Engineer: The binder covers a mostly helical surface, mixing aromatic, aliphatic and charged side chains, on a PH domain-containing protein from Mesonia.

The target is: MNDKSQAIFLHDDEHNISHKRNTNELEHWVSHLIFIQKEINYLHKLCKAYKGKEYYFLTIELDRKNIQNQQLISTLDKYSKSRDLLNECDDMECDRLFIHHHEIYRSKYFRFISEYREIKENLFNLIT

The starting minibinder, with 64 residues and two helices, is: DDDDDDDFDKSFEDFEEELEYLFEQLVESVESGDPSALNRVVRRLMRVMRKPEREFDRVWKNLR

The two are predicted to dock like this:
């Protein structure tokens, strides 16, 4: 590695593939969360059209998810901007750090999606 | 790969437009006081809201 007598860091091919995939994935997550933000607002209005404590509890859950959605969008926007620093990565540890951060955000995103889908299914089952 | 992701993003925009239209119909159905119209709009809304979940699951499966 260092015996090539060059200061130029050659990124690992797997890291470059991961960075490209992670960029595309991040764009998807943000687009999906923006769509979900509008969906939550509509589901909240739908719940208010019905009476009952179960609908009331769903409005509380939707309010909580709306806040979490907004926070996650903000977090992912900041992360997206920080990815500009990938151009400055000059060792494998830098590449691995960005890949690790992406995995953390992936876990947060999928947890949010799973919890939100459960709320939607609860509402659909209640109405039908 | 990049083209697939761009198409997927446009697909969410299509779902958003469809959802927006159905919620306008929902408001009209509530204002009309017609329970059959409301019920019909709600059922269509549920089907539309499940479409993005299926598309996301398909994309995720391909990314893995």
């Amino acid at each position: 590695m260092n015996d090539k007598s060059q200061a130029i860091f050659l990124h690992d091919d797997e890291h470059n593939i991961s960075h490209k995939r992670n960029t595309n994935e991040l764009e998807h997550w943000v687009s999906h969360l923006i769509f979900i933000q509008k969906e939550i607002n509509y589901l909240h209005k739908l719940c208010k059209a019905y009476k009952g404590k179960e609908y009331y509890f769903l409005t509380i859950e939707l309010d909580r998810k709306n806040i979490q959605n907004q926070q996650l969008i903000s977090t992912l926007d900041k992360y997206s901007k920080s990815r500009d620093l990938l151009n400055e990565c000059d060792d494998m540890e830098c590449d691995r750090l960005f890949i690790h951060h992406h995995e953390i955000y992936r876990s947060k995103y999928f947890r949010f999606i799973s919890e939100y889908r459960e709320i939607k299914e609860n509402l659909f089952n209640l109405i039908t | 790969d990049d083209d697939d992701d761009d198409d997927f993003d446009k697909s969410f925009e299509d779902f958003e437009e469809e959802l927006e239209y159905l919620f306008e119909q929902l408001v009209e159905s509530v204002e009309s006081g017609d329970p059959s119209a409301l019920n019909r709009v709600v059922r269509r809304l549920m089907r539309v809201m499940r479409k993005p979940e299926r598309e996301f699951d398909r994309v995720w499966k391909n990314l893995r």

Analyst: All structures and binding effects here are computed predictions, not laboratory measurements.

Engineer: The first candidate is W60Q, in the binder's second helix. What happens?

Analyst: The tryptophan rests against target E25, R106 and F110. With glutamine, computed binding goes up, making this the current lead. Q60 hydrogen-bonds to target E25 and W29 and touches H28 and F110, so this site probably rewards polar partners over bulk.

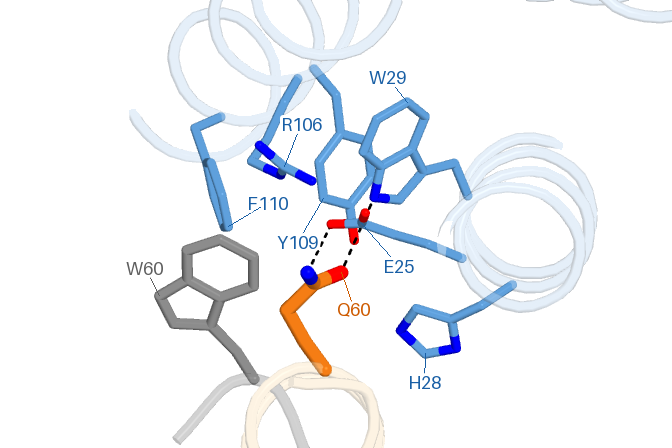
W60Q beside target E25, W29 and F110, with the old side chain gray, the new one orange and target residues blue. Here and below, any dashes link polar atoms that lie close in one sampled model; the description keeps to bonds found in a majority of the models.

Engineer: And Q60K/L63F on top of that?

Analyst: Besides Q60, this replaces L63, which lies against target N24, E25 and H28. The candidate underperforms in silico. The binder shifts, F63 meets target R21 and E25, and K60 keeps only target F110. Losing glutamine's hydrogen bonds may matter, though neither substitution is isolated.

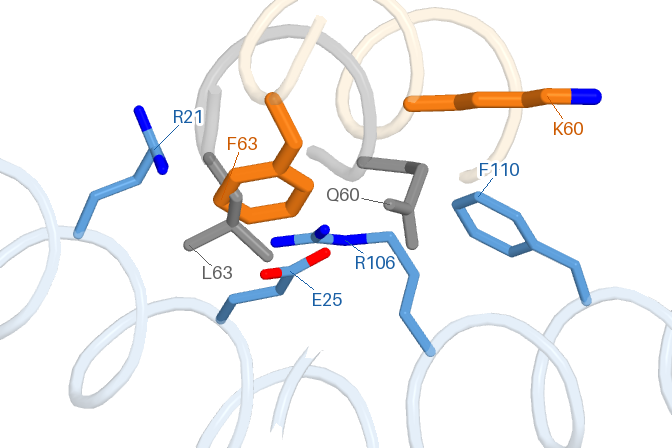
Q60K/L63F near target R21, E25 and F110, with the old binder overlaid on the new pose.

Engineer: What about L19Y/F56Y/V59S?

Analyst: L19, in the first helix, touches target F35. In the second, F56 contacts target H28, S31, H32 and F35, and V59 also meets H28. The modelled interaction gets weaker. Y19 and Y56 hydrogen-bond to target E39 and W29 respectively, but S59 loses contact and Q60 loses its own bond to W29. The new bonds may not repay that disruption.

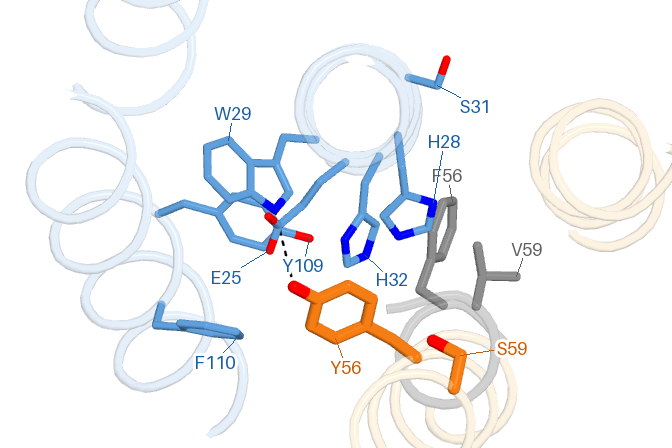
F56Y/V59S near target H28, W29, Y109 and F110.

Engineer: How does E20Q fare?

Analyst: E20, in the first helix, only grazes target Y42. Computed binding is essentially unchanged, so the current lead stays. Q20 lies against that tyrosine and hydrogen-bonds to it, apparently for little net gain.

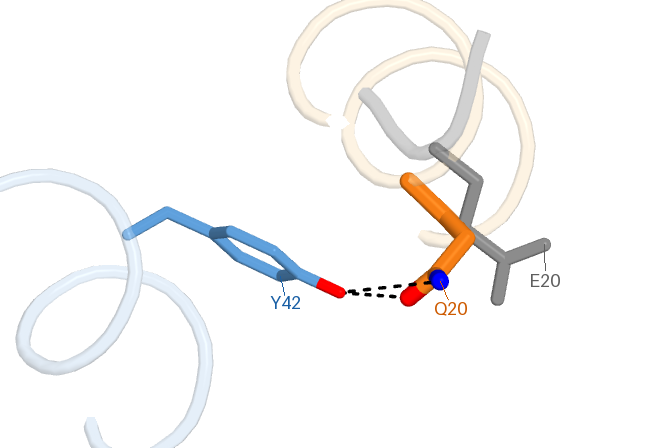
E20Q beside target Y42.

Engineer: What does L38N/M46Q do in the second helix?

Analyst: L38 brushes target Y50, while M46 sits against target F124 and T128. This candidate outperforms in silico and becomes the current lead. N38 has no lasting contact and Q46 keeps F124, while binder E20 and V27 pick up target Y42 and L46. The benefit may be indirect, as the substituted residues' contacts don't explain it.

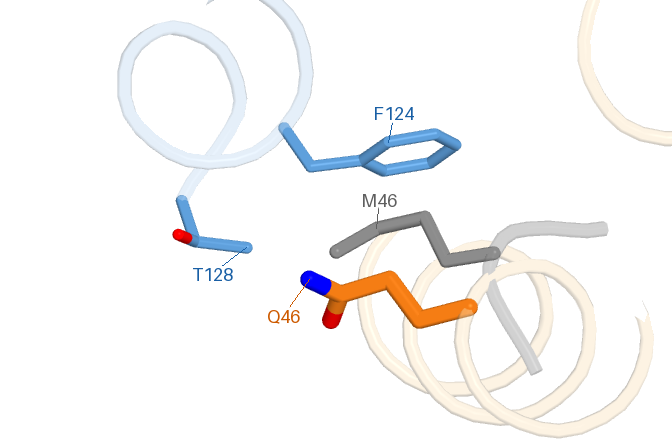
M46Q beside target F124 and T128.

Engineer: And V30I/N39L/V42A?

Analyst: V30, in the first helix, touches target A49 and Y50. In the second, N39 has no stable partner and V42 meets target F124 and I127. The modelled interaction gets stronger, and all three carry forward. I30 keeps its partners, L39 reaches target T128, A42 retains I127, and binder N38 now hydrogen-bonds to target Y50. Redistributing nonpolar bulk plausibly seats this end better.

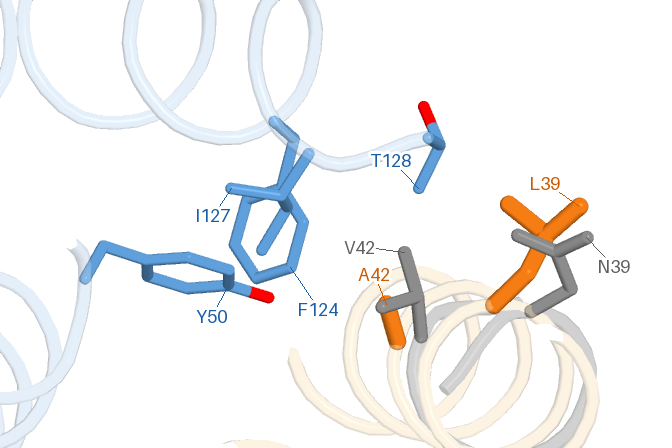
N39L/V42A near target Y50, F124, I127 and T128.

Engineer: What comes of L26R/Q46L/F56S?

Analyst: L26 touches target L46, Q46 touches target F124, and F56 spans the target helix from H28 to F35. Computed binding goes down. R26 hydrogen-bonds to target Y50 while N38 loses that bond, and the new leucine keeps F124. S56 bonds to target H28 and H32 but covers less surface, so the missing ring is one possible cause.

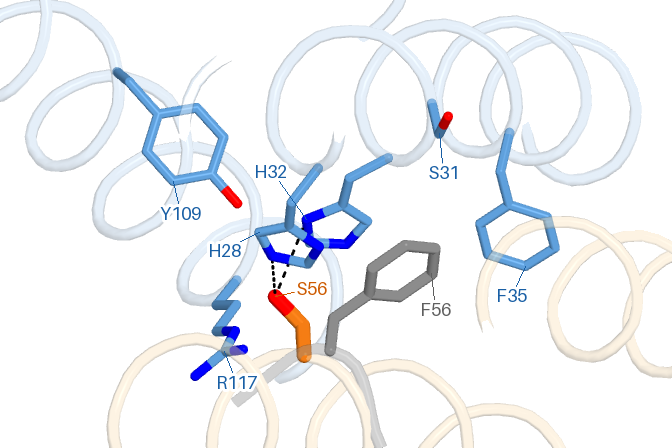
F56S near target H28, S31, H32 and F35.

Engineer: How about E20M/I30E/R43H?

Analyst: E20 rests on target Y42, I30 on target A49 and Y50, and R43 on target T128. The combination underperforms in silico. M20 and H43 keep those partners, but E30 loses A49. A carboxylate may suit that largely nonpolar patch poorly, though the other substitutions could contribute.

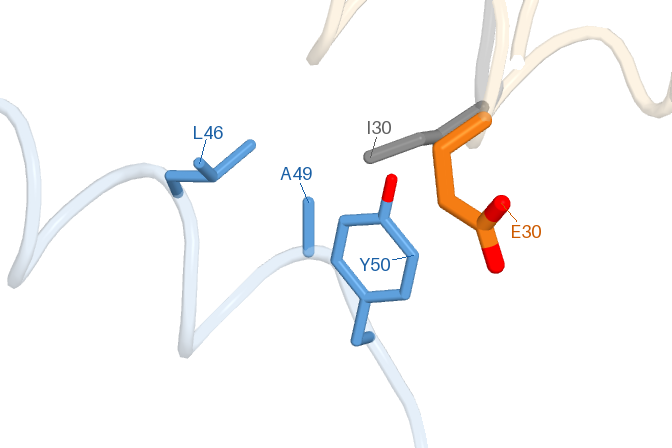
I30E near target L46, A49 and Y50.

Engineer: What does V59Y do alone?

Analyst: The valine leans on target H28. With tyrosine, the modelled interaction weakens. Y59 hydrogen-bonds to the target backbone at N24 and E25, but binder F56 trades target S31, F35 and its backbone hydrogen bond with H28 for Y109 and F110. The larger neighbour seems to unseat F56.

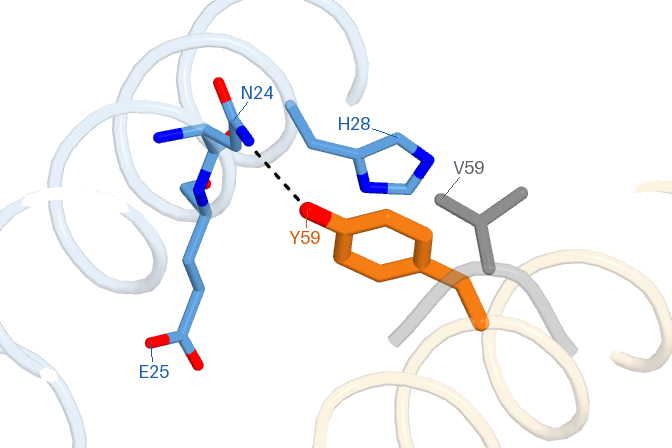
V59Y beside target N24, E25 and H28.

Engineer: And R64Q, at the binder's tail?

Analyst: R64 only skims target R21. Computed binding holds about level, and the substitution is not kept. Q64 finds no regular partner, suggesting this position contributes little.

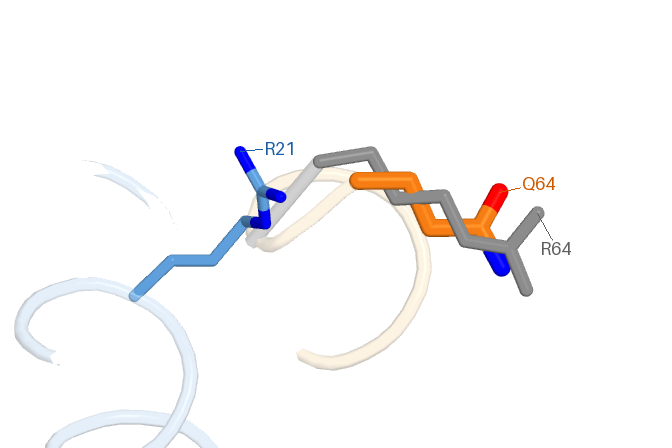
R64Q near target R21.

Engineer: What about D14E, in the first helix?

Analyst: D14 makes no sustained target contact. The candidate roughly matches the current lead in silico and does not replace it. E14 also stays off the target and keeps the same charge, which probably explains the result.

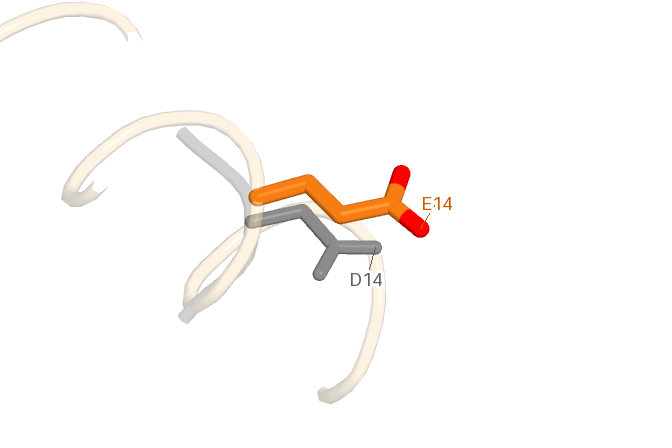
D14E, with no target residue close enough to show.

Engineer: How does D57L turn out?

Analyst: D57, in the second helix, forms a salt bridge with target R117. The modelled interaction is about as strong as before, and aspartate stays. L57 merely brushes target F110 and R117. The bridge appears dispensable, perhaps because pairing charges carries a cost in shedding water.

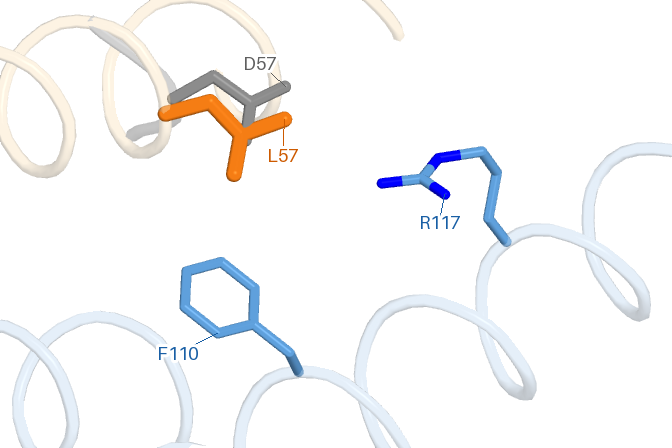
D57L near target F110 and R117.

Engineer: And I30V/A42T/Q46F?

Analyst: I30 contacts target A49 and Y50, A42 target I127, and Q46 target F124. Computed binding drops. The replacements keep those partners and F46 adds target L123, but binder V27, R43 and L45 lose target A49, T128 and F124 respectively. Extra bulk at binder positions 42 and 46 may disturb the surrounding fit.

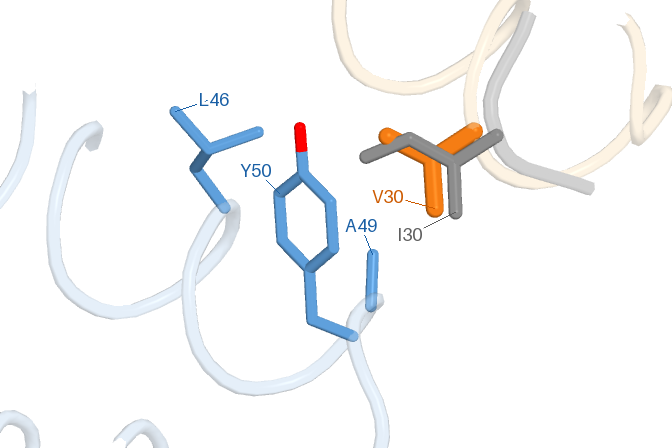
I30V near target L46, A49 and Y50.

Engineer: What happens with E53D/V59Y?

Analyst: E53 has a backbone hydrogen bond with target R117 and a salt bridge with target K120, while V59 touches target H28. The pair underperforms in silico. D53 forms salt bridges with both basic residues, yet binder F56 loses the same contacts as with V59Y alone, so tyrosine is the likelier cause.

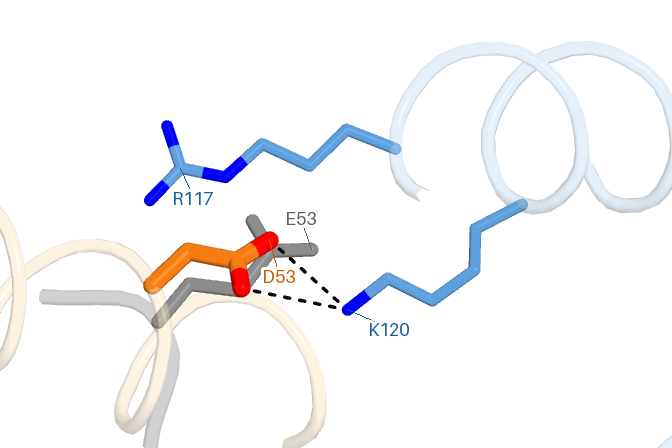
E53D beside target R117 and K120.

Engineer: How about E16I/D57E/Q60K?

Analyst: E16 touches target F35 and pairs with target K38, D57 pairs with target R117, and Q60 bonds to target E25 and W29. Computed binding goes down sharply. I16 keeps only F35, E57 has no settled contact, and K60 just grazes target F110. Losing these polar links together probably explains the fall, though their shares are unclear.

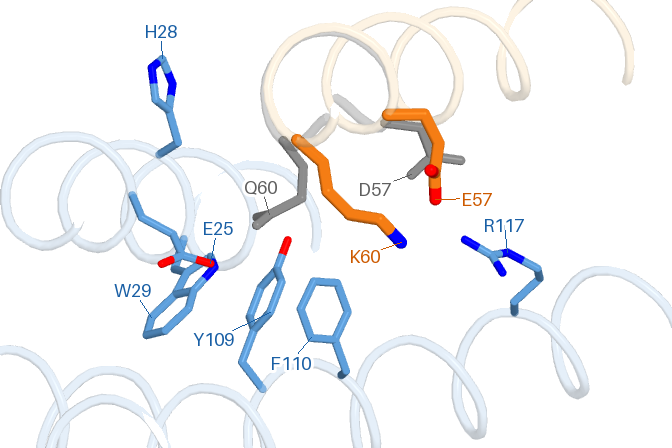
D57E/Q60K near target E25, W29, F110 and R117.

Engineer: And F15M/E20Y/L45K?

Analyst: The original residues lie against target F35, Y42 and F124 respectively. The modelled interaction gets much weaker. Those contacts persist and K45 adds target T128, but binder V27, N38 and L39 lose target A49, Y50 and T128. A charge beside the F124 ring may unsettle this end, although lysine cannot be singled out.

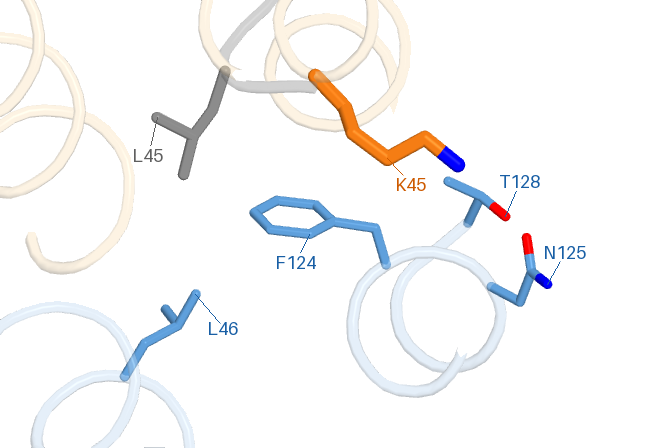
L45K near target L46, F124 and T128.

Engineer: Which design comes out best overall?

Analyst: The one carrying V30I/L38N/N39L/V42A/M46Q/W60Q, which far outperforms the start in silico and has a confidently predicted interface.

Its sequence is: DDDDDDDFDKSFEDFEEELEYLFEQLVESIESGDPSANLRVARRLQRVMRKPEREFDRVQKNLR

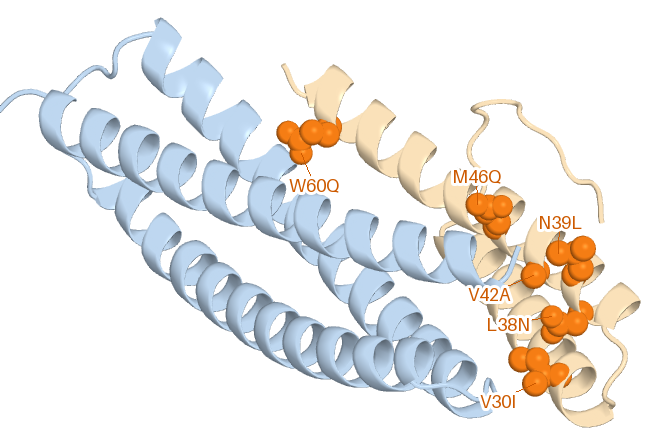
The final complex, with the target pale blue, the binder pale orange and side chains that differ from the start as orange spheres.

Engineer: What does this target want from a binder?

Analyst: The predictions favor a broad nonpolar face. Binder F15, L19 and P52 cover target F35; binder F23, L26, V27 and I30 follow the target from Y42 to Y50; and binder L45 and M49 meet target F124. Several of these are never varied, so their importance is inferred from contacts.

At one end, the predictions favor glutamine at binder position 60, bonding to target E25 and W29, with phenylalanine at 56 and a compact valine at 59. At the other, they favor binder N38 and Q46 as a pair, and I30, L39 and a small A42 as a group.

They disfavor tyrosine at binder position 59, along with combinations that put lysine at 60, replace F56, add bulk at 42 and 46, or bring charge to 26, 30 or 45. The D57 salt bridge can go with little computed cost, but the candidate losing several polar links fares far worse. An extra hydrogen bond is no assurance of better predicted binding, especially when neighbouring contacts give way.